# Recognizing a strand edge and its flanking helices in ArsD

An exposed β-strand edge poses a twofold chemical problem. Its backbone offers hydrogen bonds to any strand that lines up with it, while the surrounding side chains, some oily and some charged, each call for a suitable partner. Such a site was presented to a 92-residue minibinder by ArsD, the arsenical resistance operon trans-acting repressor from Listeria.

Target sequence: MKKISYYYSSENESEINLEIWKSLQSHNEAARKLHFDWTGIVYEIQLKEVGKVDLPELVKVLLDKKGMKALPILVVNEEVYKYGEFSVAYAVEELLDVGVSIQIEE

Starting binder: SDLTVRIFFAPRGALSDEERVDAWVDAIGRLIRYIKRKEIALEGGDPEVARLLRGGQRLLRQRIRQFTDLFSEAGAREIRARVAAIRREVAQ

In silico complex, binder last:
């Protein structure tokens, strides 16, 4: 099981990043079974907006140290995986062993 | 009309590196052309067109930020070169 929590500020967060996480959250039972059949991975996604949720100590410490530049903070199984400047699409590919395609349509 | 972001997931390696580069260049090219169309349409001063233009520009910046980690240095260089060519073509 990979328990993934993404801590972000709505003021600075990318629409594309949020859509990646929301798409994973919205996966129904069939999509999750297909993902498990591909990879053997079970996952849970939580989006955590700073200022609207209580923050765990590891997130508070990082924010105290780095300020708002620490965001976004990606926590996996109670450990900071990545923070600040990183590709969410690439992080998802690494964590969940999938290819991520981003389409932008009119 | 507004731009919509859609995310798809597939088994890792379903596309070749070349196919991924082509898809990225194509997606960015569509955004660049969209932005140009809105720039031209904004000559009429319509606030809705201005809003759509700002949205397209924002999504283009966000899209470009994603690719540097997803591709090798060679792939990223190719994407940048092909995007620059599209920008020159669109600028006329």
């Amino acid at each position: 099981m990979k328990k993934i929590s993404y801590y972000y500020s709505s003021e600075n967060e990318s629409e594309i990043n949020l859509e990646i996480w929301k798409s994973l959250q919205s996966h129904n039972e069939a999509a999750r079974k297909l993902h498990f059949d591909w990879t053997g991975i079970v996952y849970e996604i939580q989006l955590k907006e700073v200022g609207k949720v209580d923050l765990p100590e590891l997130v508070k410490v990082l924010l105290d140290k780095k300020g708002m530049k620490a965001l976004p903070i990606l926590v996996v199984n109670e450990e900071v995986y990545k923070y600040g400047e990183f590709s969410v699409a690439y992080a998802v590919e690494e964590l969940l062993d999938v290819g991520v395609s981003i389409q932008i349509e009119e | 009309s507004d731009l919509t972001v859609r995310i798809f997931f597939a088994p890792r390696g379903a596309l070749s590196d070349e196919e991924r580069v082509d898809a990225w260049v194509d997606a960015i090219g569509r955004l660049i052309r969209y932005i140009k169309r809105k720039e031209i349409a904004l000559e009429g001063g319509d606030p809705e067109v201005a809003r759509l233009l700002r949205g397209g520009q924002r999504l283009l910046r966000q899209r470009i930020r994603q690719f540097t980690d997803l591709f090798s240095e060679a792939g990223a260089r190719e994407i940048r070169a092909r995007v620059a060519a599209i920008r020159r073509e669109v600028a006329q």

All structures and all shifts in binding were computed predictions, and none was checked by experiment.

The binder's first strand paired with target residues G99 to E105. Its first helix lay beside that target strand, and its second reached the target around I16 and S87. Each candidate was made from, and compared with, the parent, meaning the best design up to that point.

## Along the target's edge strand

The first candidate carried A10->F in the binder's strand, where alanine had offered only backbone hydrogen bonding to target G99. On this mutation, the prediction was that binding improved. The phenylalanine kept the pairing and lay against target G99, V100 and S101, probably covering surface that glycine leaves open. Elsewhere, binder W24 gained contact with target I102. F10 was carried forward.

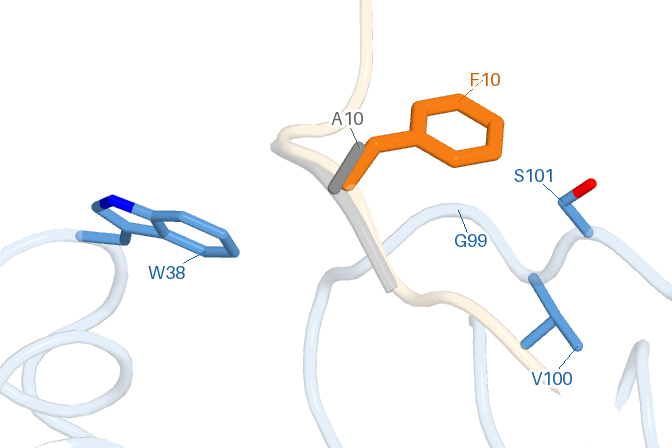
A10->F, with the old side chain in gray, the new one in orange and target W38, G99, V100 and S101 in blue. These views use one predicted model apiece and draw its polar contacts as dashes; the text follows the consensus of the predictions, so the two can differ.

R63->V, in the second helix, replaced an arginine that rested on target I102 and I104 and hydrogen-bonded to the I102 backbone. Against the target, the variant was predicted to outperform the parent. The valine met target I16, while binder F9 gained contact with target I20 and V92. A nonpolar side chain plausibly suited this cluster of isoleucines better than a charged one. V63 was retained.

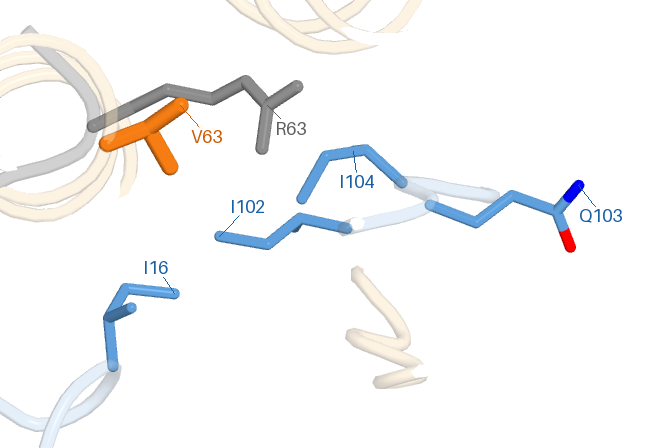
R63->V among target I16, I102, Q103 and I104.

The next candidate combined R12->K, in the loop after the strand, with V63->L. The arginine had touched target D97 and V98, formed a salt bridge with D97 and hydrogen-bonded to the E93 backbone; the valine had touched target I16. In the model, the pair seemed to do nothing for binding. Lysine reproduced the arginine's polar interactions, and leucine reached target I102 as well as I16. Both preserved the local chemistry, which may explain the tie. The parent stood.

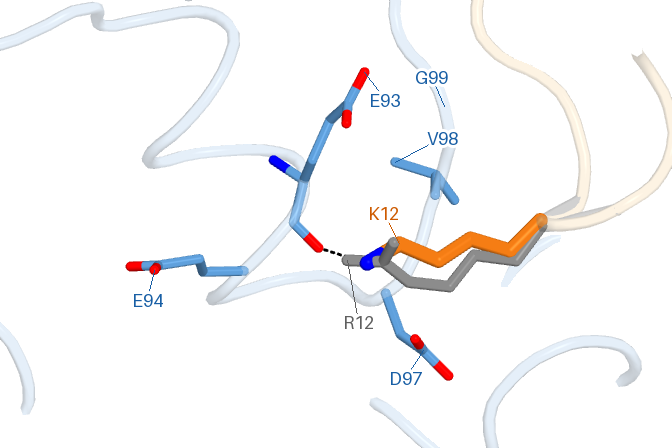
R12->K beside target E93, E94, D97, V98 and G99.

F8->L and F9->H altered neighbors in the binder's strand. F8 had paired with target S101 and touched Q103, while F9 sat among target I20, S23, L24, H27, V92 and V100. Predicted binding with these mutations worsened, and both were dropped. Leucine kept the pairing, but histidine reached only S23, L24 and H27. A polar ring in a largely hydrophobic pocket was the likelier cause, although this candidate could not separate the two effects.

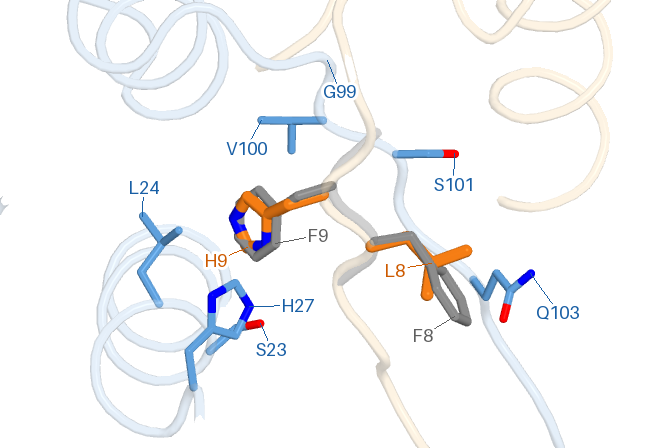
F9->H and F8->L with target S23, L24, H27, G99, V100, S101 and Q103.

## The binder's helical flanks

R20->H in the first helix came with D69->P in the second. The arginine had formed a salt bridge with target E93, and the aspartate had lain against target S87 and Y90. In a word, predicted binding was better. Histidine hydrogen-bonded to the backbone of target V100, and proline kept the S87 contact. Removing a carboxylate near an acidic target may have helped, but neither mutation could be credited alone. Both entered the parent.

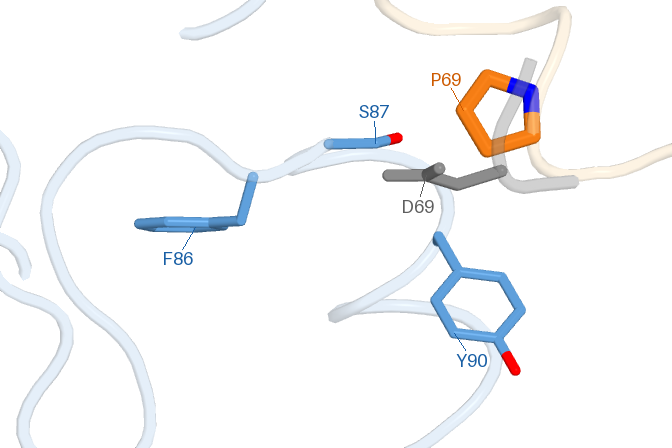
D69->P near target F86, S87 and Y90.

G55->R put a long cation at a second-helix position that had no lasting contact with the target. As to this mutation, computed binding was essentially unaffected, and glycine stayed. The arginine formed a salt bridge with target E15, but the cost of ordering and partly dehydrating it may have cancelled the attraction.

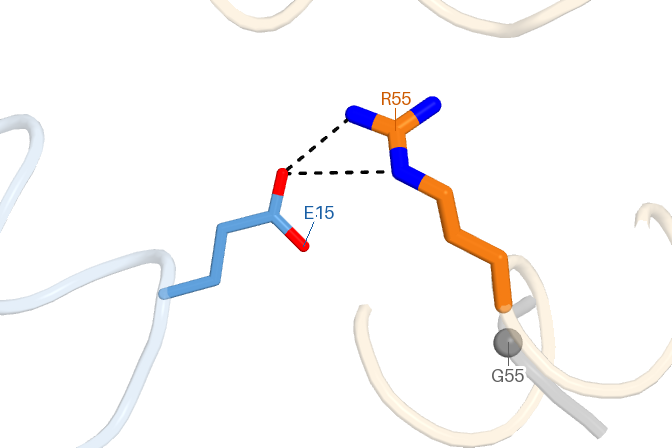
G55->R and target E15.

L59->V shortened a second-helix residue that leaned on target I16. The variant was predicted to perform on par with the parent and was not kept. Valine only grazed target E15 and I16, while binder V5 picked up target I16 and I104, perhaps compensating.

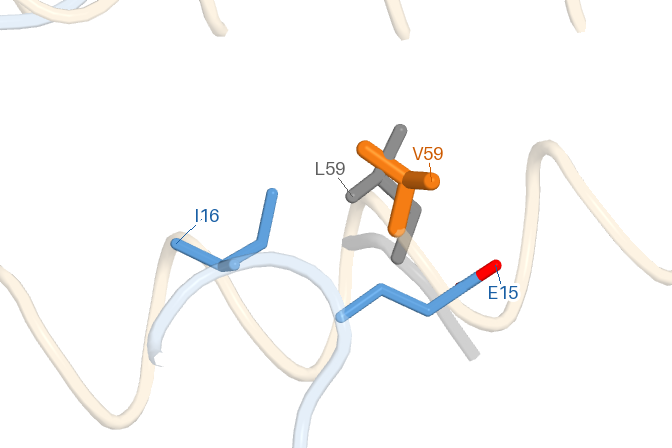
L59->V beside target E15 and I16.

F67->M replaced a second-helix ring that contacted target I20, A89, V100, S101 and I102. The mutation appeared to make little difference to modelled binding, so F67 remained. Methionine made no persistent target contact, although binder W24 gained a hydrogen bond to the target's V100 backbone. The contacts did not readily explain why so much packing could be spared.

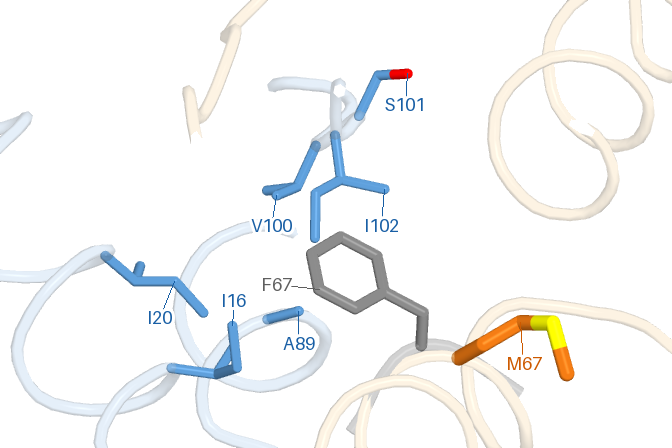
F67->M with target I16, I20, A89, V100, S101 and I102.

A27->I enlarged a first-helix residue that touched target I102 and I104. Binding with isoleucine was predicted to weaken, and alanine was kept. The new side chain met the same partners, but binder H20 lost its hydrogen bond to target V100, and binder F9 and V63 each lost some packing. The branched group probably acted as a wedge where a methyl already fitted.

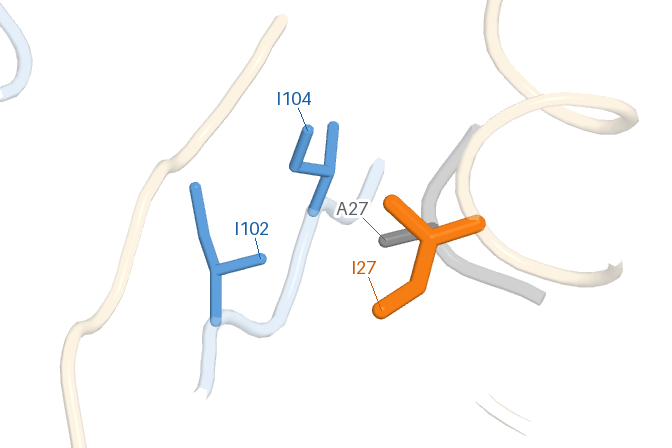
A27->I against target I102 and I104.

## Around the target's C-terminal residues

T4->F changed a binder strand residue whose backbone paired with target E105. For this mutation, predicted binding was about the same, and the parent stood. The ring added contact with target E105 and E106 while the pairing persisted, but these terminal glutamates presumably offered little hydrophobic surface to bury.

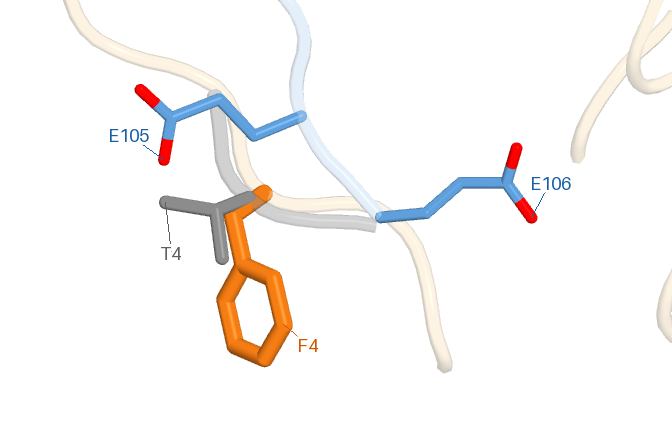
T4->F beside target E105 and E106.

R30->K exchanged cations in the first helix, where the arginine had only brushed target I104. Against the target, the variant was computed to match the parent, and it was set aside. Lysine formed a salt bridge with target E105, probably too exposed to water to add much.

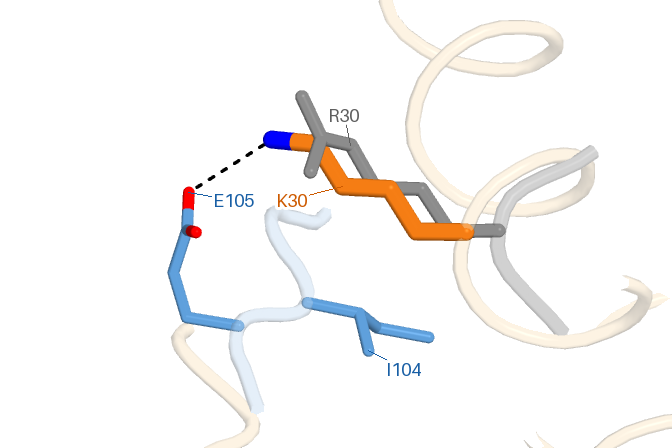
R30->K near target I104 and E105.

W24->V removed a bulky first-helix ring that by then made only glancing contact with target S101 and I102. The mutation seemed to help predicted binding and was carried forward. Valine itself scarcely reached S101, but binder V5 and R30 settled against target I104, and binder L59 against target E15, while binder L70 left target V100. Shedding bulk may have let the surrounding interface seat more closely.

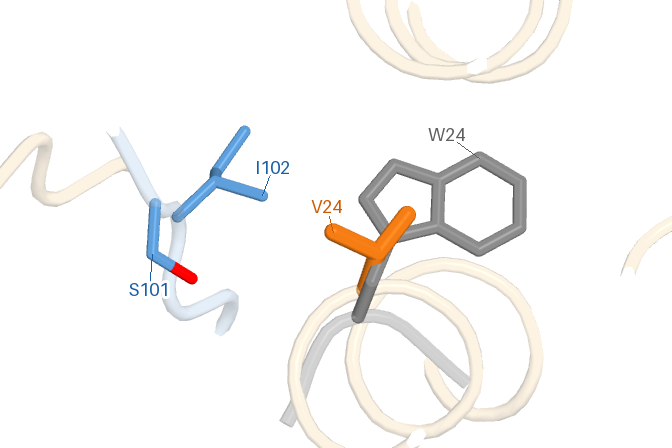
W24->V with target S101 and I102.

## The binder's strand and the interface rim

I7->N in the strand was paired with P69->N in the second helix. The isoleucine had nestled against target E19, I20 and I102, and the proline against target S87. Put briefly, the binding prediction was worse, and neither was adopted. N7 still touched E19 and I20 and hydrogen-bonded to the I20 backbone, but it lost I102; N69 had no stable partner. The salt bridge from binder R65 to target E85 also disappeared. Burying an amide or losing the proline's local geometry could each have been responsible.

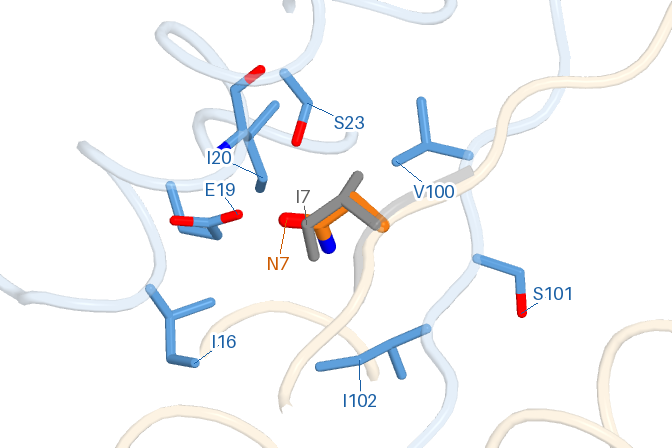
I7->N among target I16, E19, I20, S23, V100, S101 and I102.

F8->T replaced a strand residue that, in this parent, paired with target S101 and lay over S101 and I102. In the case of threonine, expected binding was little changed, and F8 stayed. The backbone pairing survived, and a new hydrogen bond to target Q103 may have offset the lost ring contacts.

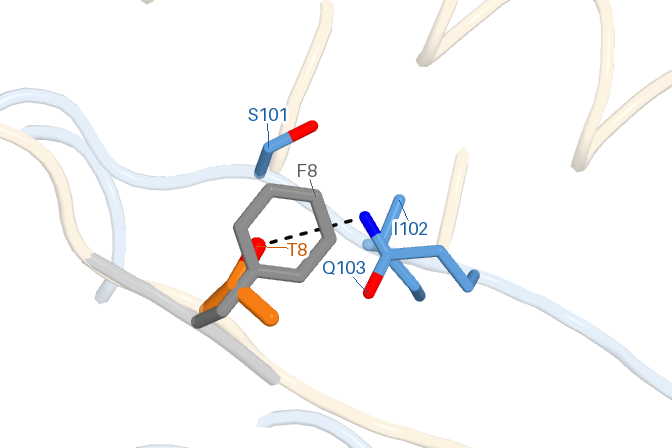
F8->T beside target S101, I102 and Q103.

D2->R reversed a charge in the binder's N-terminal loop, which only skimmed target E105 and E106. The variant was predicted to bind about as well as the parent and was not retained. Arginine was no more engaged than aspartate, suggesting that this position lay too far out for its charge to matter.

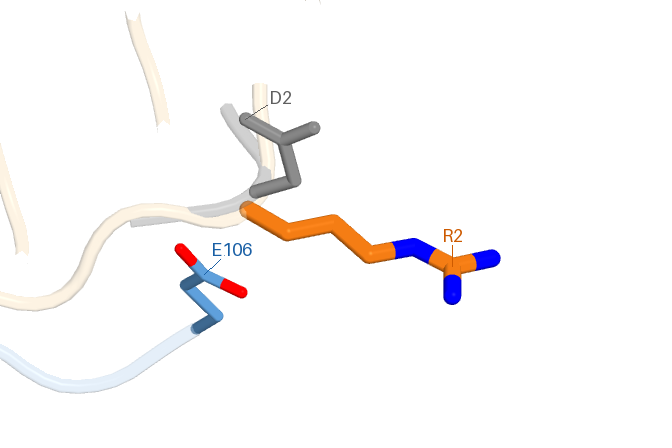
D2->R near target E106.

F8->I put a branched aliphatic group in place of the ring lying on target S101 and I102. The mutation seemed to leave computed binding where it was, and the parent was unchanged. Isoleucine kept the backbone pairing and touched target S101 and Q103. Together with the threonine result, this implied that binder position 8 contributed mainly through its backbone, and it strengthened the suspicion that F9->H had caused the earlier loss.

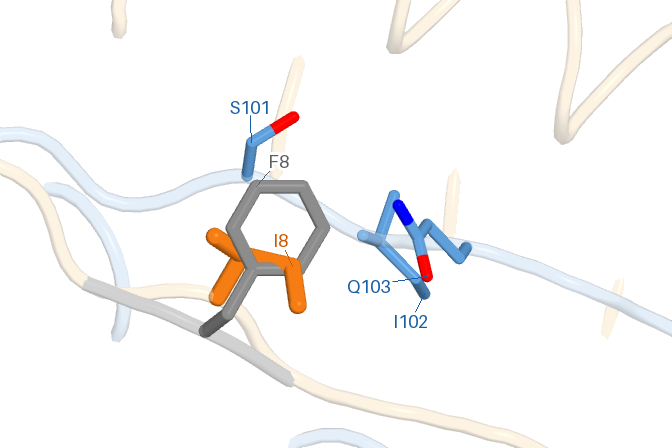
F8->I beside target S101, I102 and Q103.

## What the site asked of a binder

The best design was the candidate that introduced W24->V, which also carried A10->F, R20->H, R63->V and D69->P. Its predicted binding was far better than that of the start, and its interface was modelled with confidence.

Final binder: SDLTVRIFFFPRGALSDEEHVDAVVDAIGRLIRYIKRKEIALEGGDPEVARLLRGGQRLLRQVIRQFTPLFSEAGAREIRARVAAIRREVAQ

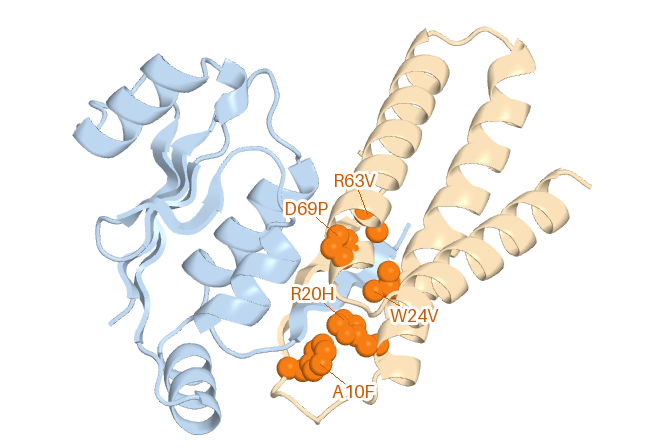
The whole final complex, with the target in pale blue, the binder in pale orange and side chains that differ from the start as orange spheres.

The predictions favored a binder strand paired through positions 4, 6, 8 and 10 with target E105, Q103, S101 and G99. Side chains at 4 and 8 could vary, whereas phenylalanine was preferred to alanine at 10. Hydrophobic I7 and F9 appeared to anchor this strand between the target's helix and edge strand, although their polar replacements were tested only alongside other mutations.

In the binder's helices, the predictions favored compact side chains at 24 and 27 and an aliphatic one at 63, facing target I16 and I102. H20 and P69 were favored as a pair. Around this core, a cation at binder position 12 met target D97, and binder Q62 and Q66 supplied hydrogen bonds whose importance went untested.

The features to avoid, by these predictions, were bulk at binder positions 24 and 27, arginine at 63 and probably polar groups at 7 and 9. Extra salt bridges or aromatic surface at the acidic rim brought no clear predicted gain.